Q: The target is an Mov34/MPN/PAD-1 family protein from Planctomycetes bacterium Pla163, possibly a single domain of it: MDNRTVQIEIDPDQLARAIERSAAELPNEACGLLLGTDHGDGRVVVERVEPTRNATREPAADTFEVHPEDFVRLDGLARELGLDVVGVWHSHPDSAAIPSRTDTERAWPGWSYLIVGRAAHSDVHARSWRLDATARFAEERLLAPRGAVAVAS

The starting binder is a nanobody, numbered sequentially along its chain: QVQLQESGGGLVQPGGSLRLSCAASGRISRNALMSWFRQAPGKEREFVAVARWSGGSTFYADSVQGRFTVSRDDAKNTVYLQMNSLKPEDTAVYYCAILEVDSSGRLKLYWGQGTQVTVSS

This is the structural model for those sequences.
């Protein structure tokens, strides 16, 4: 019997926002919020990937805090759009897109954690994670939105 | 689920001190973030300080760094804002806020009612 993996759908243009901000903040961690809908039964749809300020005054490459003013603003925006804050994203400037011990200790159950990392060969890529029932991160399957069809001309 | 009650506001002269309290009722997760915001007349609400409930990390707005200190009393479910060297620019309604899960498991931002701080000679 398969364990059902949570699927997280993010439009590539929205994912690019996190990647672009991550590059702009190097060598420091970048962060932000994910706005969308958690459908419950293993499906999360992210409509907006929004950057925020990192509220660490002297940030190290391994920590982040979403600036509280940006959280308030984006929580309000989510309400206006009929969405929820469904997660957080942050970057690992020097390491893979795998949660650190600090990430695990600070994590909220019920949120998606999108990490923009660099592979050992300087790839930039994103992976998404969620706490399981034992409070350990399990990977979510990152997908493009279902049924999206570009209408030509 | 979470209810917040601020207290400790009042009138004080420039250079004076006040200590604000924010008492929380209900369940507080160890990962909860407790924040202070303020809103002066005619201005948007602005960030003042944040502390993670467990651990000890704190962060302050530039305008209050070195003058304000956040602390907590876990036994009383209370967060404090010690405000020293107060300036007229600190005059505002001060709100506490907490990021915490509701009964459905969703993270929500809960707000207190606010307490007035007035700094004038």
């Amino acid at each position: 019997m398969d364990n059902r993996t949570v699927q997280i759908e993010i439009d590539p243009d929205q994912l690019a926002r996190a990647i672009e901000r991550s590059a702009a903040e190097l060598p420091n961690e970048a962060c932000g919020l994910l706005l969308g809908t958690d459908h419950g039964d293993g499906r999360v749809v992210v409509e907006r990937v929004e950057p925020t300020r990192n509220a660490t005054r002297e940030p190290a490459a391994d920590t982040f805090e979403v600036h509280p003013e940006d959280f308030v603003r984006l929580d309000g925006l989510a309400r206006e759009l009929g969405l929820d804050v469904v997660g957080v994203w942050h970057s690992h400037p020097d390491s893979a897109a795998i949660p650190s011990r600090t990430d695990t200790e600070r994590a909220w159950p019920g949120w998606s954690y999108l990490i923009v990392g660099r592979a050992a060969h300087s790839d930039v890529h994103a992976r998404s994670w969620r706490l399981d029932a034992t409070a350990r991160f399990a990977e979510e399957r990152l997908l493009a939105p279902r049924g999206a069809v570009a209408v030509a001309s | 689920q979470v209810q917040l009650q601020e207290s400790g506001g009042g009138l004080v002269q420039p250079g004076g001190s006040l200590r604000l309290s924010c008492a929380a009722s209900g369940r507080i997760s160890r990962n909860a973030l407790m924040s202070w915001f303020r809103q002066a007349p005619g201005k948007e609400r602005e960030f003042v300080a944040v502390a993670r409930w467990s651990g000890g990390s704190t962060f302050y707005a530039d305008s209050v760094q070195g003058r304000f200190t956040v602390s907590r009393d876990d036994a009383k479910n209370t967060v404090y804002l010690q405000m020293n060297s107060l300036k007229p620019e600190d005059t505002a309604v001060y709100y506490c806020a907490i990021l915490e899960v509701d009964s459905s498991g969703r993270l929500k931002l809960y707000w207190g009612q606010g307490t007035q701080v007035t700094v004038s000679s």

Where does it sit?

A: The site includes the target's helical P68, F71, V72 and D75, its loop tryptophans W108 and W111, and its charged R57, E65, D84 and R106. Every structure and outcome here is a computed prediction, not an assay measurement. Each variant is built on and compared with the incumbent, the best design so far.

Q: What does S29Y+L33G+F59R+L107Y do? Binder S29 and L107 share target W108, L107 also meets target W111, L33 grazes target E65, and F59 covers target A55, R57 and H67.

A: It ranks far lower, with no reliable placement. Arginine may be repelled by target R57, though no mutation can be singled out.

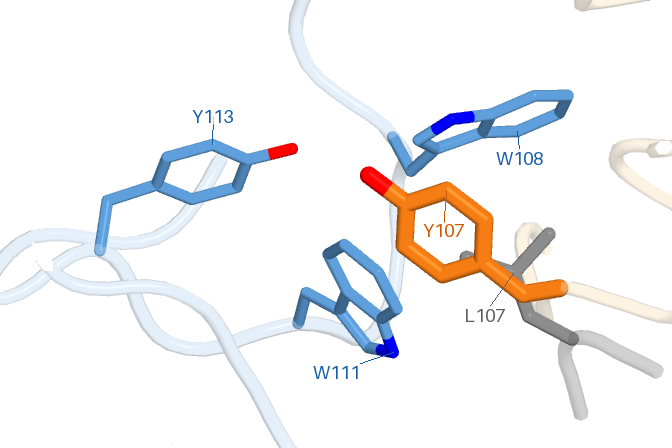
L107Y, overlaid on the earlier pose, near target W108, W111 and Y113, with the old side chain gray, the new orange and target residues blue. The close-ups each come from a single predicted structure, whose polar contacts are dashed; some don't hold up in repeat predictions, and the text doesn't count them.

Q: And S35K+S57D+L107M+L109G? The serines hardly reach the target, L107 lies on its tryptophans, and L109 on its F71 and V72.

A: This variant is far inferior by the score, and its pose is uncertain. Glycine plausibly leaves a hydrophobic patch uncovered.

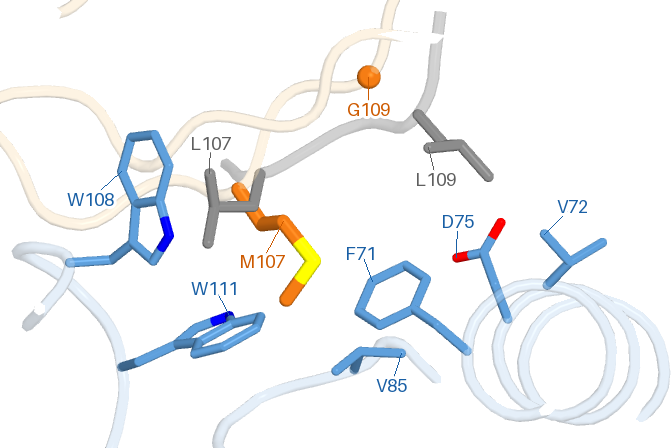
L107M+L109G, overlaid on the earlier pose, near target F71, V72, W108 and W111.

Q: How about N31Y+R52S+S57A+V101P? Binder N31 hydrogen-bonds to the backbone of target A107, R52 forms a salt bridge with target E65, S57 is peripheral, and V101 touches target W108.

A: It ranks far lower and cannot be placed confidently. Giving up both polar interactions could be costly, and proline may distort CDR3.

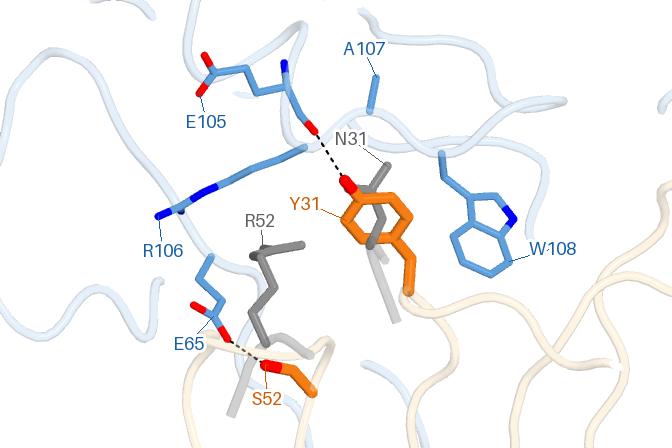
N31Y+R52S beside target E65, R106, A107 and W108.

Q: What of F59L+L99V+R106G+L107A? Binder F59 covers target A55, R57 and H67, L99 meets target F71, R106 pairs with target D84, and L107 touches the target's tryptophans.

A: By the score it is far inferior, without a dependable pose. Every side chain shrinks, probably sacrificing packing along with the salt bridge.

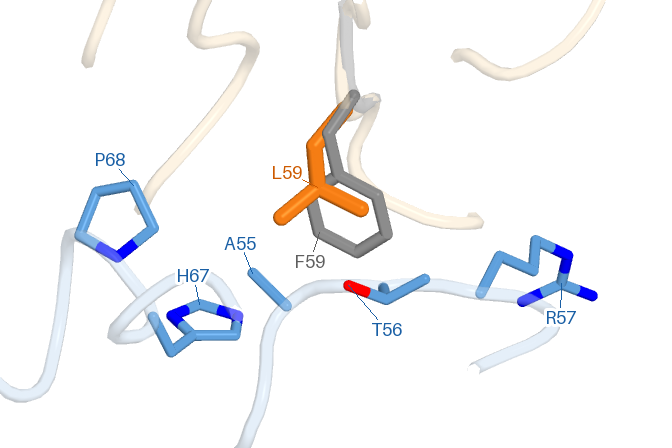
F59L, overlaid on the earlier pose, near target A55, R57 and H67.

Q: And L33Y alone, where leucine only brushes target E65?

A: It ranks lower. The placement is too uncertain for contacts to explain why.

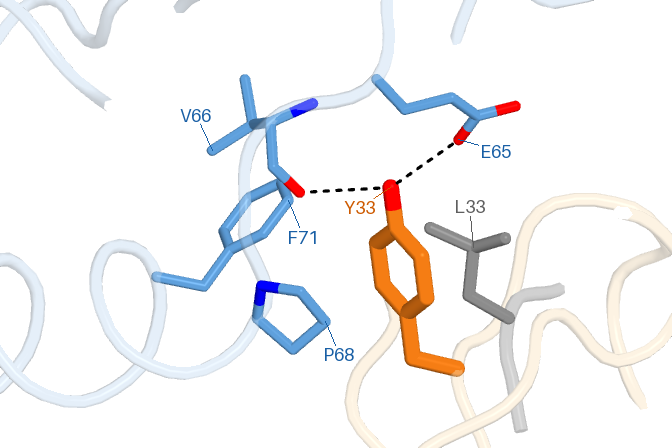
L33Y beside target E65, V66, P68 and F71.

Q: How does A32L+L33I+R52N+L107M fare? Binder A32 and L33 skim target W108 and E65 respectively, R52 pairs with that glutamate, and L107 rests on the target's tryptophans.

A: It ranks far lower, with no trustworthy pose. The lost charge or crowding at binder position 32 may contribute.

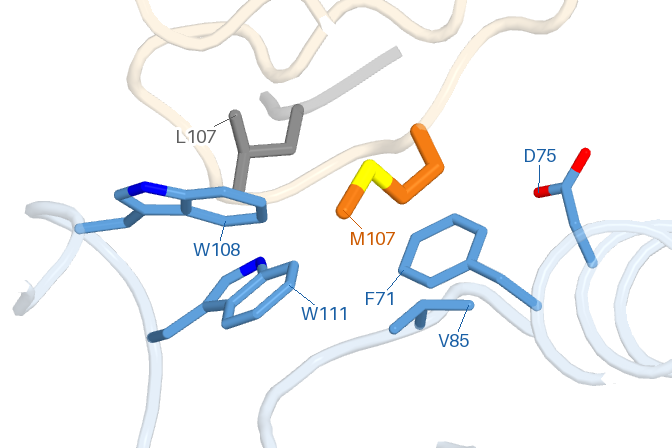
L107M among target F71, D75, V85, W108 and W111.

Q: What about L109I? The leucine lies against target F71 and V72.

A: It is far superior by the score and becomes the incumbent. I109 contacts target V72 and D75. Binder L33 now reaches target F71 and W108, and N31 gains a backbone hydrogen bond to that tryptophan, while S29 and L107 leave it. Isoleucine is leucine's size but branches nearer the backbone, so shape alone seems to reseat the interface.

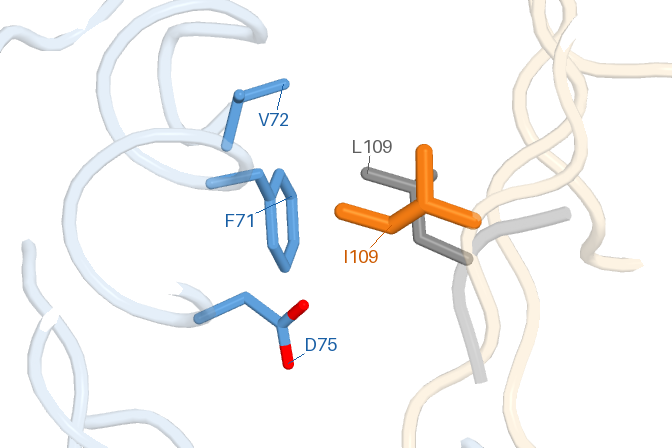
L109I beside target F71, V72 and D75.

Q: And S35N+L99R+G105E+I109V? Binder S35 grazes target P68, L99 meets target F71, G105's backbone hydrogen-bonds to target W111, and I109 touches target V72 and D75.

A: The variant ranks far lower, its position unresolved. Burying arginine's charge beside target F71 is one plausible cost.

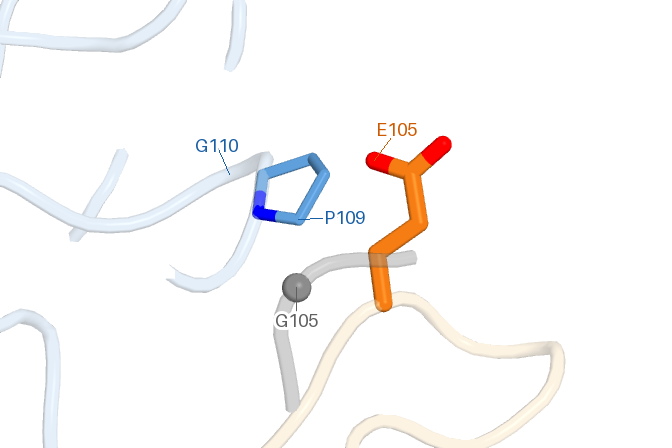
G105E, overlaid on the earlier pose, near target P109 and G110.

Q: What happens with A32V+V50F+G105Y+R106D? Binder A32 skims target W108, V50 touches target P68, G105 bonds to target W111, and R106 pairs with target D84.

A: It is far inferior by the score, and no credible pose emerges. Aspartate would face a like charge on target D84, and the enlarged side chains may not fit.

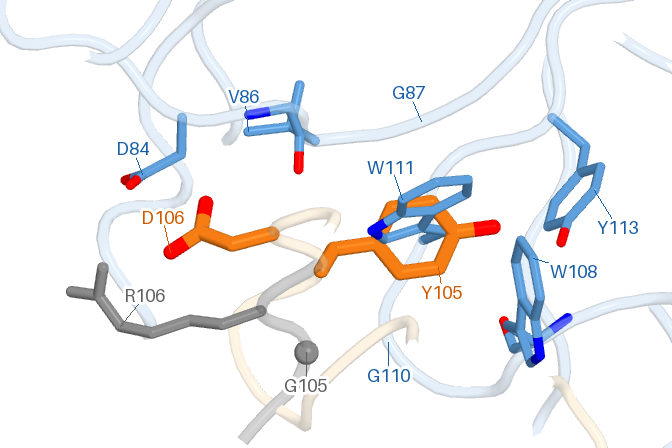
G105Y+R106D, overlaid on the earlier pose, near target D84, W108 and W111.

Q: And N31L+L33Y+R52F+R106K? Binder N31 hydrogen-bonds to target A107 and W108, and L33 touches target F71 and W108. Binder R52 pairs with target E65 close to target R106, while the binder's own R106 pairs with target D84.

A: This ranks higher, and all four mutations carry forward. L31 lies against target R106 and W108, F52 against target A55, E65 and P68, and K106 keeps the salt bridge. Binder Y33 and W53 both hydrogen-bond to target E65, perhaps satisfying it without setting a positive charge beside target R106. L33Y ranks lower alone in the starting design, so its value may depend on its neighbours.

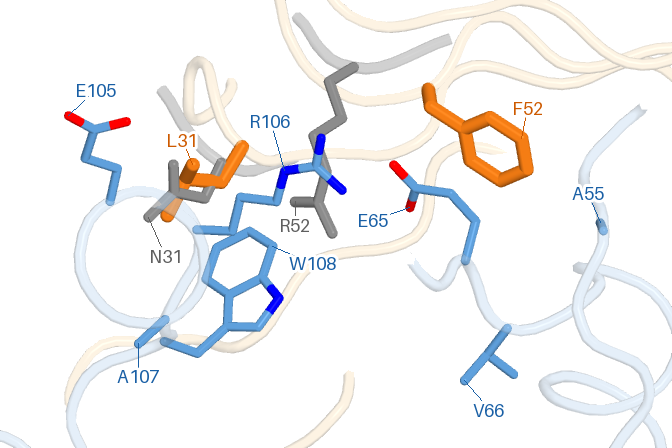
N31L+R52F beside target A55, E65, R106 and W108.

Q: What does L99F+E100D+G105L+I109T do? Binder L99 touches target F71, E100 meets target W108, G105 bonds to target W111, and I109 rests on target V72 and D75.

A: By the score it is inferior. F99 spreads over target P68, F71 and V72, L105 meets target P109 and G110, and T109 hydrogen-bonds to target D75, but D100 scarcely reaches target W108. The additions may not repay the lost backbone bond and isoleucine packing.

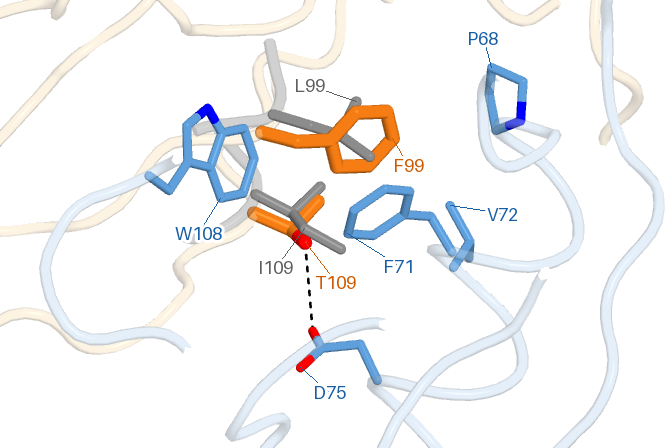
L99F+I109T beside target P68, F71, V72 and D75.

Q: How about A32I? Alanine makes only glancing contact with target W108.

A: It ranks far lower. Binder I32 and R30 now touch target W108, but S29 and L31 lose it, and L31 also leaves target R106. The extra bulk appears to displace CDR1, so a light contact need not mean spare room.

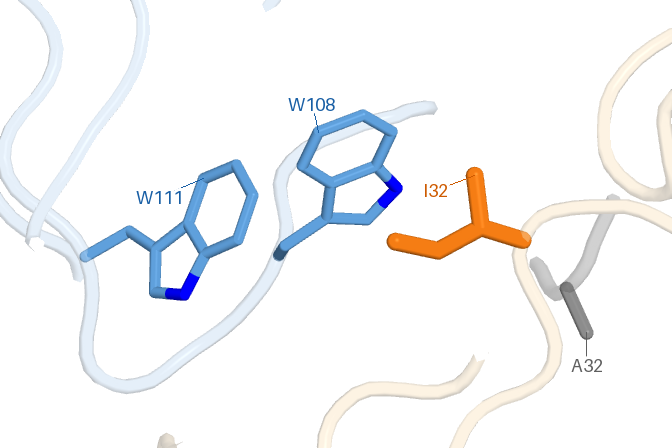
A32I beside target W108 and W111.

Q: And L31I+Y33Q+W53R+E100Q? Binder L31 and E100 touch target W108, while Y33 and W53 hydrogen-bond to target E65.

A: That variant is inferior by the score. I31 and Q100 have no lasting contact, and Q33 merely grazes target P68. R53 forms a salt bridge with target E65 but sits near target R106, so repulsion and lost packing probably outweigh it.

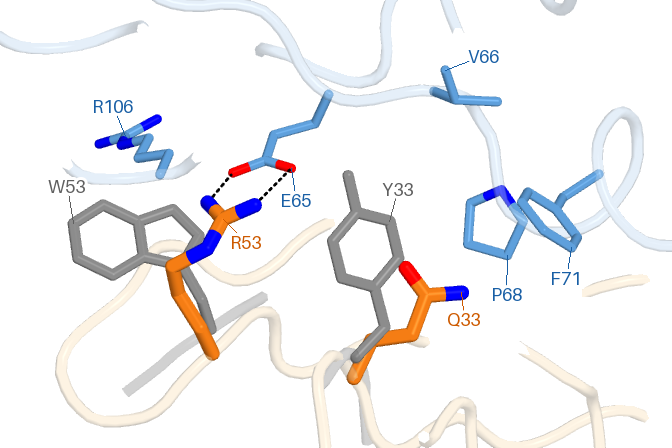
W53R+Y33Q beside target E65, P68, F71 and R106.

Q: What of Y33T+F52S+V101P+I109L? Binder Y33 meets target E65 and F71, F52 covers target A55, E65 and P68, V101 touches the target's tryptophans, and I109 its V72 and D75.

A: It ranks far lower. S52 hydrogen-bonds to target E65, but T33 disengages, P101 keeps only target W108, and L109 only target V72. Thinner packing across the site is the likely cause.

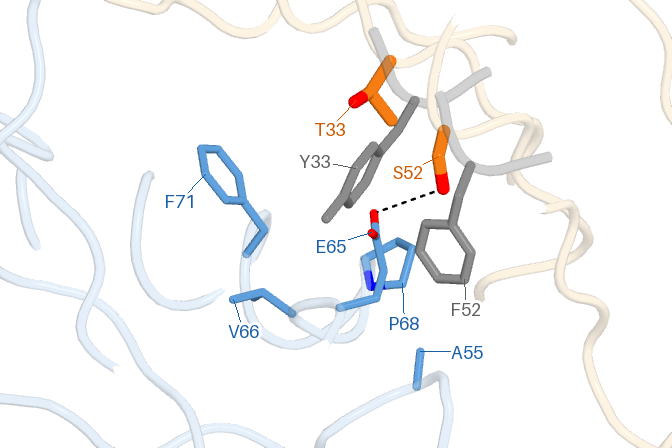
F52S+Y33T beside target A55, E65, P68 and F71.

Q: And S54V, at a serine with no persistent target contact?

A: The two rank about level, so the incumbent stays. Valine makes no stable contact either, which probably explains the indifference.

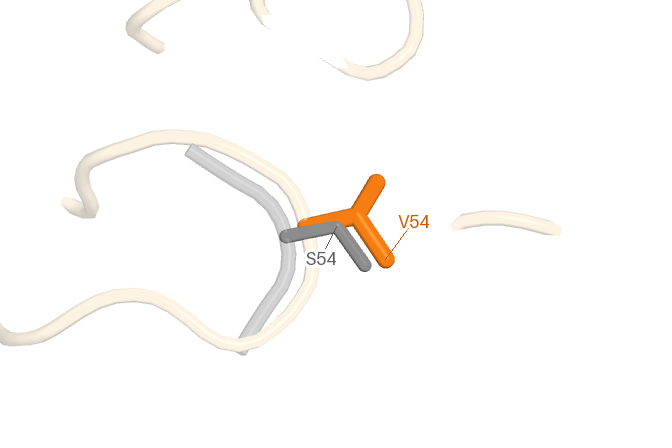
S54V, with no target residue close enough to draw.

Q: What about E100Q alone? The glutamate lies against target W108.

A: The score is essentially unchanged, and the mutation is not kept. Glutamine makes the same contact, suggesting that the charge matters little.

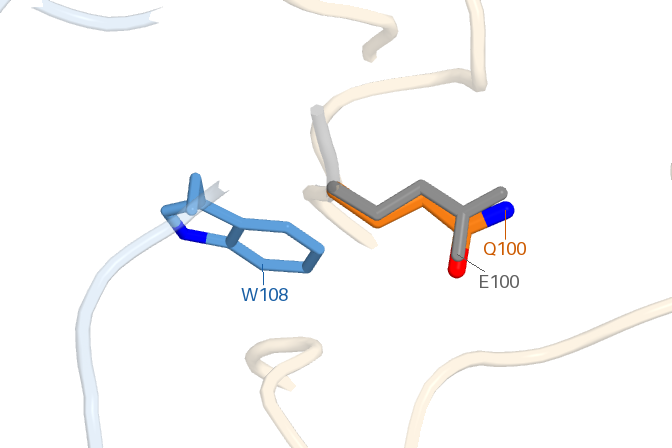
E100Q beside target W108.

Q: How does I28V+W53G+S54V+L99I fare? Binder I28 and S54 have no regular contact, W53 meets target E65 and R106, and L99 touches target F71.

A: It is superior by the score and becomes the incumbent. I99 reaches target P68 as well as F71, V54 grazes target R106, and V28 and G53 hold no steady contact. Binder Y33 gains target P68 as F52 loses it, and G55's backbone hydrogen-bonds to target R106. Removing tryptophan may let CDR2 settle closer, though no mutation can take sole credit.

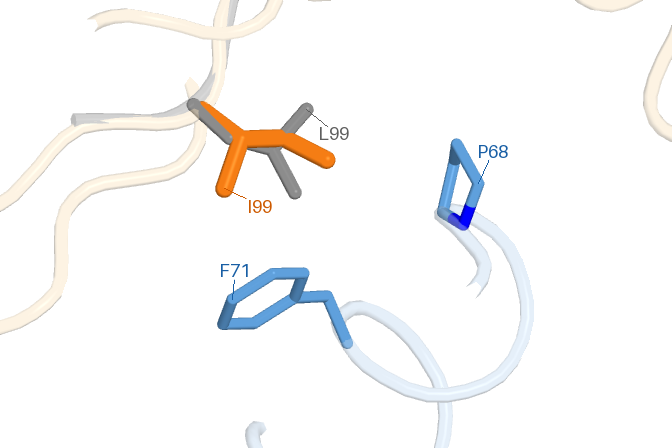
L99I beside target P68 and F71.

Q: Which design is best overall?

A: This incumbent, I28V+N31L+L33Y+R52F+W53G+S54V+L99I+R106K+L109I, ranks far higher than the start and has a confidently predicted interface. Its sequence is: QVQLQESGGGLVQPGGSLRLSCAASGRVSRLAYMSWFRQAPGKEREFVAVAFGVGGSTFYADSVQGRFTVSRDDAKNTVYLQMNSLKPEDTAVYYCAIIEVDSSGKLKIYWGQGTQVTVSS

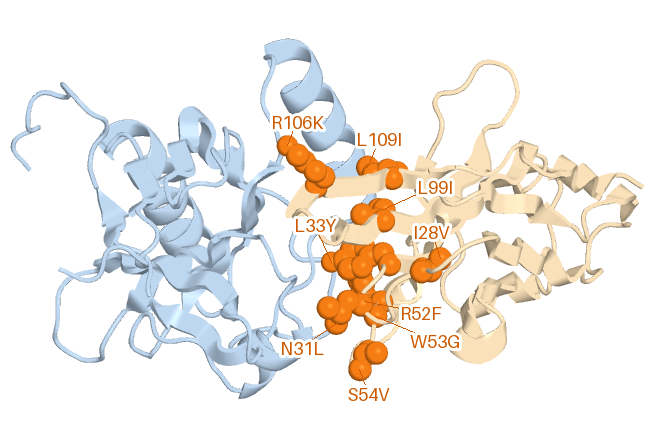
The final complex, target pale blue and binder pale orange, with side chains that differ from the start as orange spheres.

Q: What does this target want from a binder?

A: The predictions favor well-fitted hydrophobic cover over target P68, F71 and V72, supplied by binder F37, F47, V50, I99, L107, I109 and W111. Isoleucine at 109 has the clearest support, since its gain is isolated. Around the target's tryptophans, they favor binder L31 and V101 for packing and G105 for a backbone hydrogen bond. For target E65 they favor neutral aromatic partners, binder Y33 and F52, and for target D84 a positive side chain at binder position 106, though these preferences rest on combined mutations.

They disfavor bulk at binder position 32 and, less certainly, charge at 99, proline at 101, arginine beside target R106, and shrinking several packing residues at once.